The binder covers a patch near the C-terminus of a gamma carbonic anhydrase family protein from Flavobacteriales. On one side are strands and loops that present small or branched hydrophobic side chains, some exposed backbone and a lysine. On the other is a helix with a leucine set among polar and charged neighbours. The 65-residue minibinder lays its first helix across both parts and its third against the target helix.

Target sequence: MALIKSLKDRSPKISKNVYLSDTSVIIGDVFIGEKSSIWFNSILRGDVNSIYIGKKVNIQDGAVIHGTYKKYHTIIKDRVSVGHNAIIHGSIIESDVLIGMGSIILDNCLINPNSIIAAGSVLRENTIVKEHEIYAGNPAVKVKEVSIHQVKELINKTTNNYIKYSSWFMKT

Starting binder: MTLDEAFDFLFEMFMITFAITDKEKVARLRVYYKKEFDKYVSENGDASYDEHYHFLNDALYFYAT

A model of the two together, with the target as the first chain:
Amino acid sequence: MALIKSLKDRSPKISKNVYLSDTSVIIGDVFIGEKSSIWFNSILRGDVNSIYIGKKVNIQDGAVIHGTYKKYHTIIKDRVSVGHNAIIHGSIIESDVLIGMGSIILDNCLINPNSIIAAGSVLRENTIVKEHEIYAGNPAVKVKEVSIHQVKELINKTTNNYIKYSSWFMKT
Amino acid sequence: MTLDEAFDFLFEMFMITFAITDKEKVARLRVYYKKEFDKYVSENGDASYDEHYHFLNDALYFYAT
């Protein structure tokens, strides 16, 4: 059973049809939209600022979501995939984005739709990623522009797969 | 774009996205997946462009994830 912890009047609000793995941790001011999945050893810590998770989001194994006290909340909009062991700290991720495994998203970033942060990348604070761009490296820089059709298929494949994968754990 | 151009684009996108950067490994993967894609296209000449694209996307996705 996932660890769900309230802080005074700030309790996690979790929509129907959300998969929560047995080793996930969800604390404080966290909202999770429908058909999202929170995977093993992931941590959504809404203690010092709020965390919003949209619909059909997957927060993969070991990912850590946090924010900055009195400065930056974290917003992850619909159909975002947050790869294994990624760290998202105090930033806004628009719909239809892929955050590669092991990447680090520092404070006050804006990641626009249909974009990709490549695996292992470090996105410096105050970075704006435009639509249809791939950022890679440490520090992450734009390395490619892609057509919406190409990037959307990868993003949708991942999102739809995680809905399917989570259904394996929710039956029974 | 042509199927060959689609291969080049999609292959590069996957290598970048999943941080597969070793030049020798990328070269070997390119040869392997180009062969697999060309074989699929030759065996499925009646399939649509989108069907060929989805085959390649699925193959690269399976490898990378």
């Amino acid at each position: 059973m996932a660890l769900i912890k309230s802080l005074k009047d700030r309790s996690p609000k979790i929509s129907k049809n959300v998969y929560l793995s047995d080793t996930s941790v969800i604390i404080g001011d966290v909202f999770i939209g429908e058909k999202s999945s929170i995977w093993f050893n992931s941590i959504l810590r809404g203690d010092v600022n709020s965390i919003y998770i949209g619909k059909k989001v997957n927060i993969q194994d070991g990912a850590v979501i946090h924010g900055t006290y009195k400065k930056y909340h974290t917003i992850i909009k619909d159909r975002v995939s947050v790869g294994h062991n990624a760290i998202i700290h105090g930033s806004i991720i628009e719909s239809d984005v892929l955050i590669g495994m092991g990447s680090i998203i520092l404070d006050n970033c804006l990641i626009n739709p249909n974009s990709i942060i490549a695996a292992g990348s470090v996105l410096r604070e105050n970075t704006i990623v435009k639509e249809h761009e791939i950022y890679a490296g440490n520090p992450a820089v734009k390395v490619k522009e892609v057509s919406i059709h190409q990037v959307k298929e990868l993003i949708n494949k991942t999102t739809n797969n995680y809905i399917k994968y989570s259904s394996w754990f929710m039956k029974t | 774009m042509t199927l060959d151009e689609a291969f080049d684009f999609l292959f590069e996108m996957f290598m970048i996205t999943f941080a597969i950067t070793d030049k020798e490994k990328v070269a070997r993967l390119r040869v392997y997946y180009k062969k697999e894609f060309d074989k699929y296209v030759s065996e499925n000449g009646d399939a649509s462009y989108d069907e060929h694209y989805h085959f390649l996307n699925d193959a690269l996705y399976f490898y990378a994830t």

All structures and binding effects described here are computed predictions, and none has been measured. Each mutant is made from, and compared with, the best design so far, which I call the template. Residues numbered above 100 are the target's; the rest are the binder's.

## Mutant 1: Y61F

Y61F, in the binder's third helix, gives a predicted loss. The tyrosine lies against target L154, K157 and T158 and hydrogen-bonds to T158. Phenylalanine keeps the ring without the hydroxyl, and the mutant cannot be placed reliably on the target. I infer that the hydroxyl matters, although there are no trustworthy new contacts to inspect.

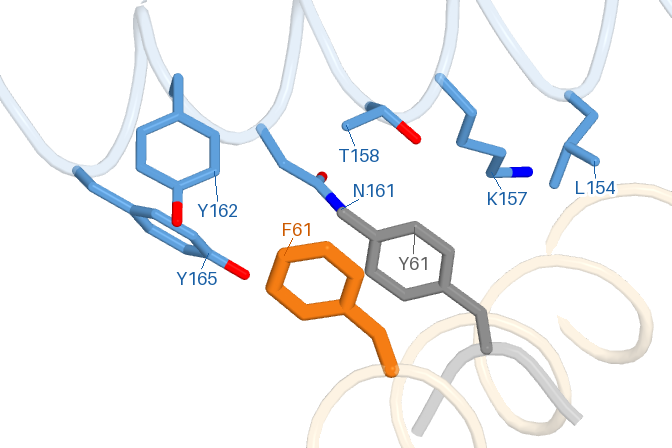
Y61F near target L154, K157, T158 and N161, with the old side chain in gray, the new one in orange and target residues in blue. In every panel, a dashed line is a polar contact in that particular model; the text goes by what most predictions agree on, which may be fewer bonds.

## Mutant 2: Y61T

At the same position, Y61T is expected to hurt. Threonine has a hydroxyl, but on a short, branched side chain that probably cannot span target L154, K157 and T158 as tyrosine does. The binding geometry is again uncertain.

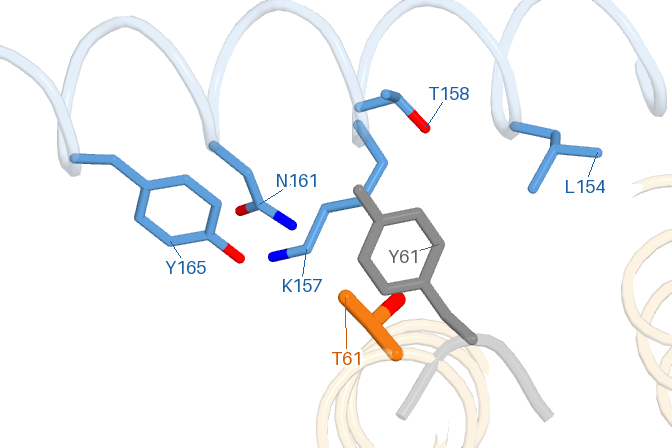
Y61T beside target L154, K157, T158 and N161.

## Mutant 3: N57K

N57K, one turn earlier in the third helix, is inferior by the score. The asparagine only grazes target E153 and K157. A lysine might pair with the former, but it would also bring positive charge toward the latter. With no dependable model of the complex, that repulsion remains a guess.

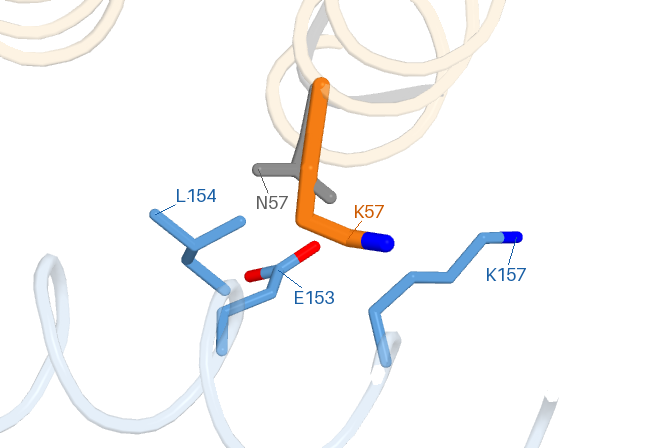
N57K laid onto the template's pose, with target E153, L154 and K157.

## Mutant 4: Y53F

With Y53F, also in the third helix, the score is essentially unchanged. Tyrosine rests against target Q150 and E153; phenylalanine keeps both contacts and reaches H149 as well. This hydroxyl appears dispensable, but removing it brings no advantage, so the template keeps Y53.

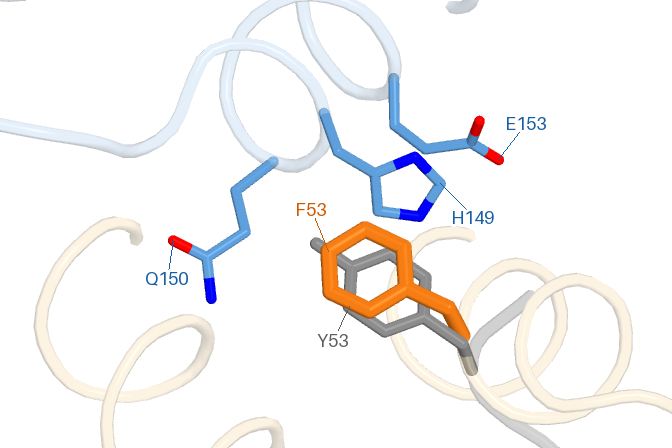
Y53F alongside target H149, Q150 and E153.

## Mutant 5: M1T

The modelled interface deteriorates with M1T, at the binder's N-terminus. Methionine makes only glancing contact with target Q150, yet the threonine mutant has no well-defined placement. So slight a contact does not explain the result.

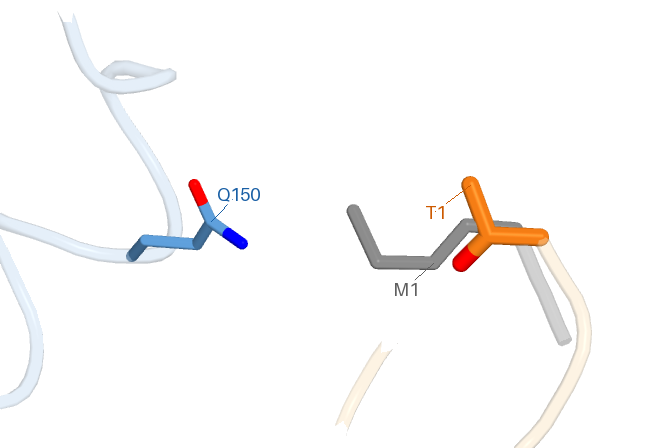
M1T superimposed on the template's pose, near target Q150.

## Mutant 6: A19R

A19R, in the loop after the first helix, brings a predicted loss. The alanine sits against target A119, whose backbone hydrogen-bonds to that of binder T17. Such a close approach may leave little room for arginine, though the mutant's position is too uncertain to show a clash.

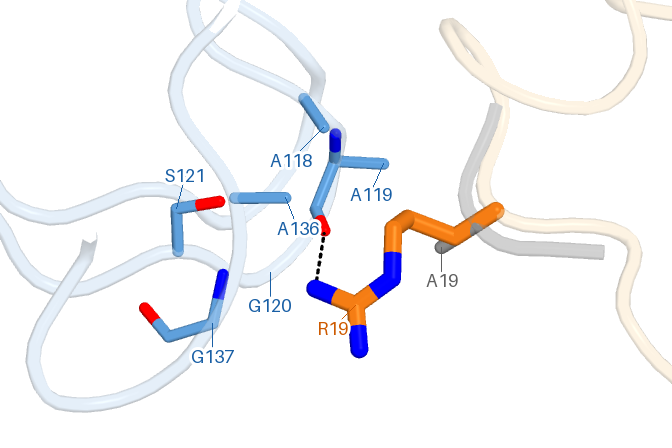
A19R by target A118, A119, G120 and S121.

## Mutant 7: Y61N

Back in the third helix, Y61N is inferior by the score. Asparagine can form hydrogen bonds, but lacks the reach and flat surface that tyrosine offers target L154, K157 and T158, and no convincing complex emerges. Taken together, the phenylalanine, threonine and asparagine mutants suggest that this position needs both ring and hydroxyl.

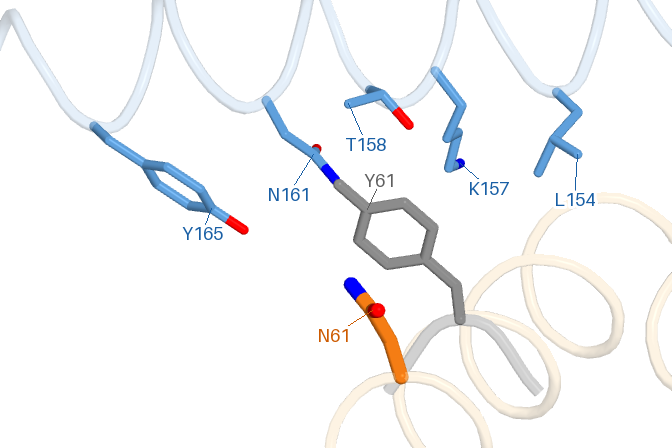
Y61N with target L154, K157, T158 and N161.

## Mutant 8: E12R

E12R reverses a charge on the first helix and is expected to hurt. The glutamate lies along target K144 and forms a salt bridge with it. The arginine mutant cannot be positioned with confidence, but trading an attraction for a repulsion is the likely cause.

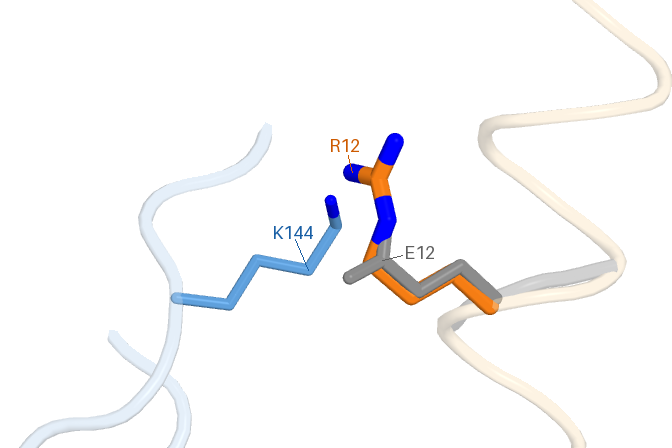
E12R overlaid on the template's pose, next to target K144.

## Mutant 9: I16L

One turn further along, I16L scores about level with the template. Isoleucine contacts target K144, and leucine extends that contact to V143. Either hydrophobic shape seems to suit this strand, and the starting design remains the template.

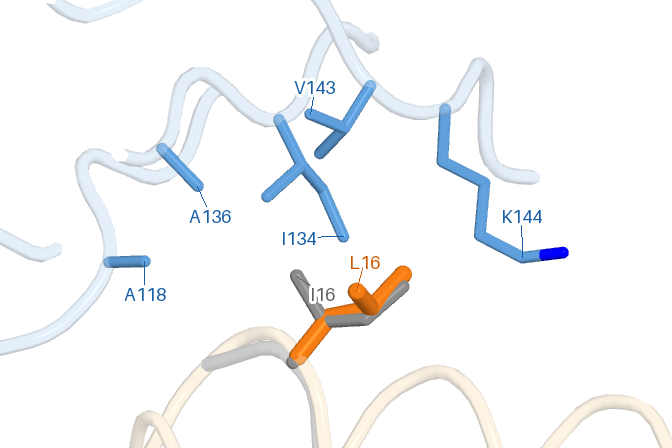
I16L among target I134, A136, V143 and K144.

## Mutant 10: Y53L

Y53L, in the third helix, gives a predicted gain. Where tyrosine leans on target Q150 and E153, leucine merely brushes Q150. New contacts appear on the first helix instead, with binder L10 against target Q150 and binder F18 against target L154. Since phenylalanine makes no difference here, my reading is that removing the ring lets the whole binder settle better. The template now carries L53.

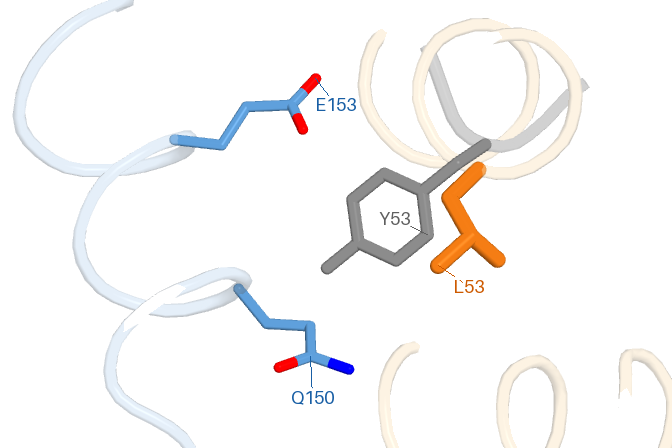
Y53L near target Q150 and E153.

## Mutant 11: N57S

With N57S, one turn from L53, the modelled interface improves. In this template the asparagine contacts target E153; serine keeps that contact and hydrogen-bonds to both E153 and K157. Elsewhere, binder M13 reaches target I116, T17 meets L154, and D50 hydrogen-bonds to H149. A short, neutral hydroxyl can donate and accept, which plausibly suits a spot between opposite charges better than the bulkier amide or the lysine tried earlier. S57 joins L53 in the template.

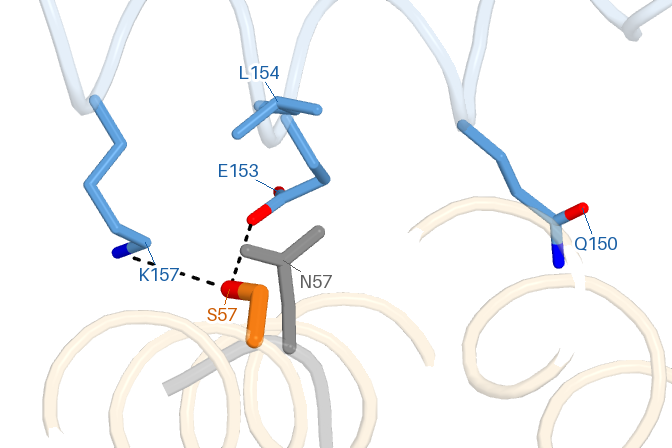
N57S with target Q150, E153, L154 and K157.

## Mutant 12: L53Y

L53Y restores the original residue in the presence of S57, and is inferior by the score. Tyrosine again lies against target Q150 and E153, which leucine only skims. However, binder M13 loses target I116 and V151, and T17 loses L154. This supports the idea that a ring here gains local contact at the expense of the first helix. L53 stays.

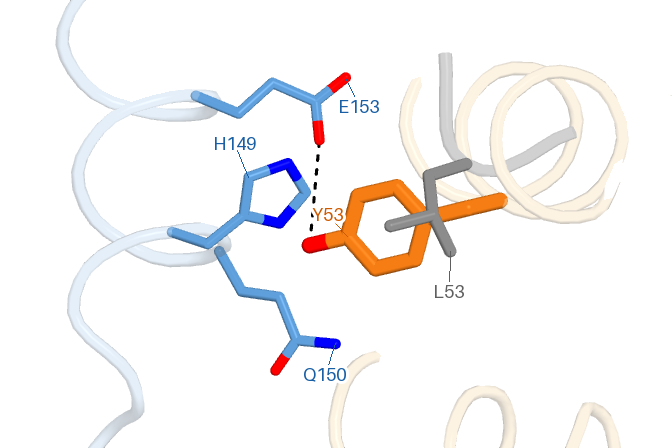
L53Y beside target H149, Q150 and E153.

## Mutant 13: F9D

F9D, in the first helix, produces a large predicted gain. Phenylalanine spreads over target K144, V146 and Q150; aspartate gives up that packing for a salt bridge to K144, already the partner of binder E12. Binder I16 picks up target V143, and Y61 gains a hydrogen bond to N161 and recovers the one to T158 seen at the start. Against that, M13 loses I116 and V151, and T17 loses L154.

This edge of the site apparently rewards a complementary charge more than aromatic bulk. The same M13 and T17 contacts disappear with L53Y, so they cannot decide the outcome by themselves. The template now has D9, L53 and S57.

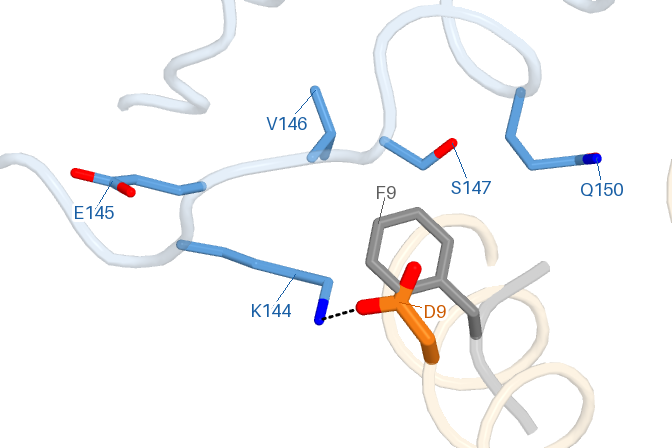
F9D near target K144, V146, S147 and Q150.

## Mutant 14: H54K

H54K, in the third helix, leaves the score much as it is. Histidine touches and hydrogen-bonds to target E153. Lysine makes a salt bridge there, but also comes close to target K157, so attraction and repulsion may cancel. The template keeps H54.

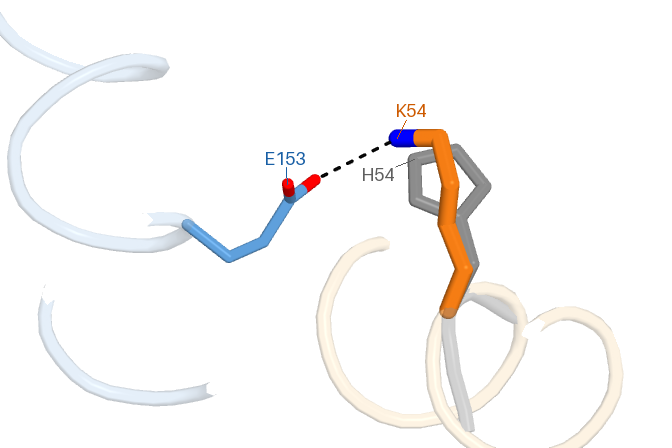
H54K next to target E153.

## Mutant 15: M13F

M13F, in the first helix, is expected to hurt. Methionine contacts target V146, Q150 and L154. Phenylalanine retains these and adds I116, I134 and V151, while binder D9 gains a hydrogen bond to Q150. But binder E12 no longer packs against K144, and I16 loses V143. The rigid ring may wedge the helix away from the target strand, at a cost that its broader contact does not repay.

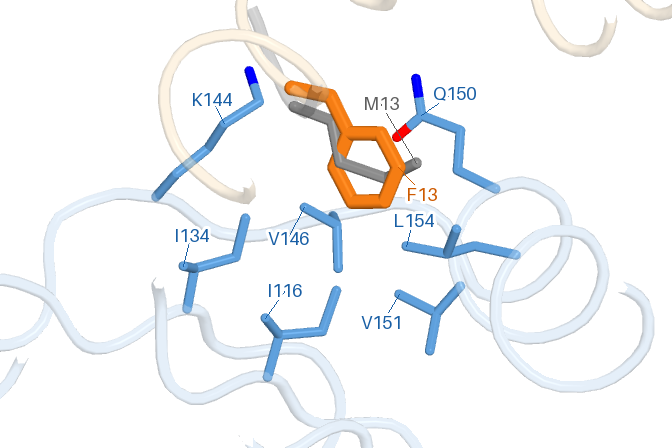
M13F among target I116, I134, V146, Q150, V151 and L154.

## Mutant 16: D58P

The modelled interface deteriorates sharply with D58P, in the third helix. Aspartate forms a salt bridge with target K157, despite sitting near the like-charged E153; proline makes no consistent contact. Proline also lacks the backbone NH that a helix needs and could disturb the segment carrying S57 and Y61. This one replacement cannot separate the lost charge from helix distortion.

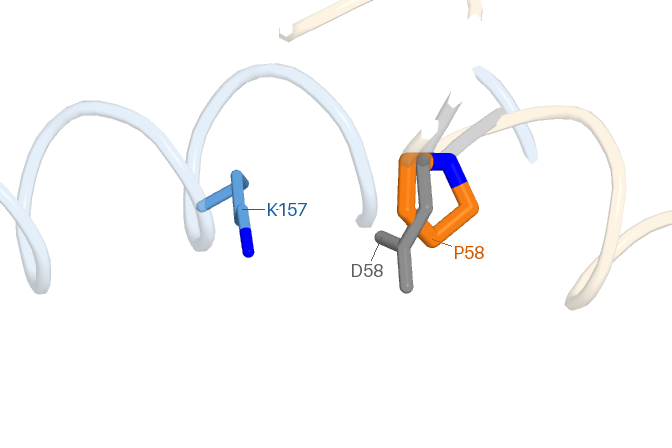
D58P beside target K157.

## Mutant 17: F18I

At the end of the first helix, F18I gives a predicted loss. Phenylalanine reaches target L154, whereas isoleucine only just meets A119. Binder M13 gains I116 and I134, but Y61 loses its hydrogen bond to T158. The shorter, branched side chain may let the binder shift toward the strands and weaken its modelled hold on the target helix.

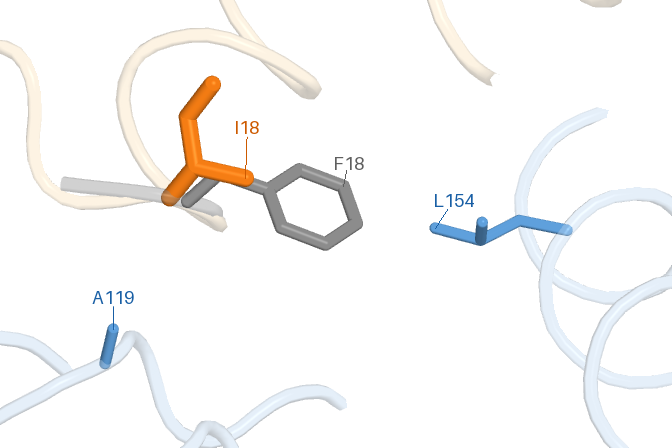
F18I with target A119 and L154.

## Mutant 18: S57M

S57M, in the third helix, is neutral by the score. In the current template, serine is only in faint contact with target Q150 and E153. Methionine lies against both and against L154, and binder M13 gains I116, but F18 loses L154. This looks like an even exchange of packing, and it suggests that serine's earlier hydrogen bonds are not essential in this background. S57 is retained.

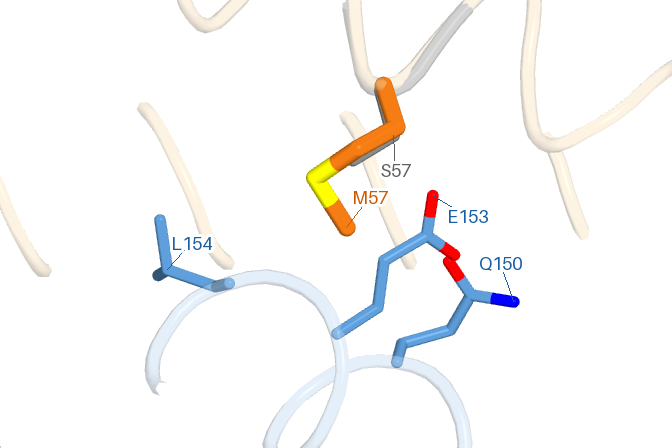
S57M near target Q150, E153 and L154.

## The resulting design

The best design of the series carries F9D, Y53L and N57S. It is far superior to the start by the score, and its interface is predicted with confidence.

Final binder: MTLDEAFDDLFEMFMITFAITDKEKVARLRVYYKKEFDKYVSENGDASYDEHLHFLSDALYFYAT

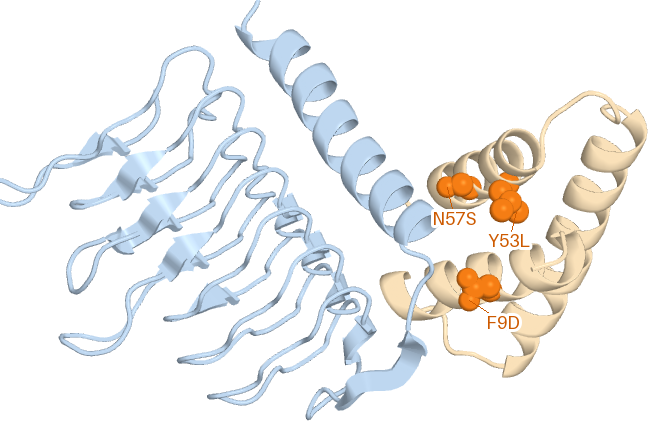
The whole final complex, with the target pale blue, the binder pale orange and the side chains changed by F9D, Y53L and N57S as orange spheres.

## What this target wants from a binder

Along the binder's first helix, the predictions favor acidic side chains at 9 and 12, facing target K144. Beside them is a hydrophobic centre, where M13, F14 and F18 gather around target L154. Flexible methionine is preferred to phenylalanine at 13, phenylalanine to isoleucine at 18, and either isoleucine or leucine serves at 16. T17 makes a backbone hydrogen bond to target A119, and a small residue at 19 probably allows that close approach.

On the third helix, the predictions favor tyrosine at 61, with its ring against the target helix and hydrogen bonds to T158 and N161, and aspartate at 58, opposite target K157. Position 53 does better with leucine than with an aromatic ring. Position 57 takes uncharged serine or methionine, and 54 can meet target E153 with histidine or lysine.

The replacements to avoid, by these predictions, are positive charges at 12, 19 and 57, proline at 58, and those that strip Y61 of its ring or hydroxyl. Threonine at position 1 is also disfavored, for no clear reason. More contact at a single position is a poor guide on this surface, so judge each side chain by how both binder helices sit afterwards.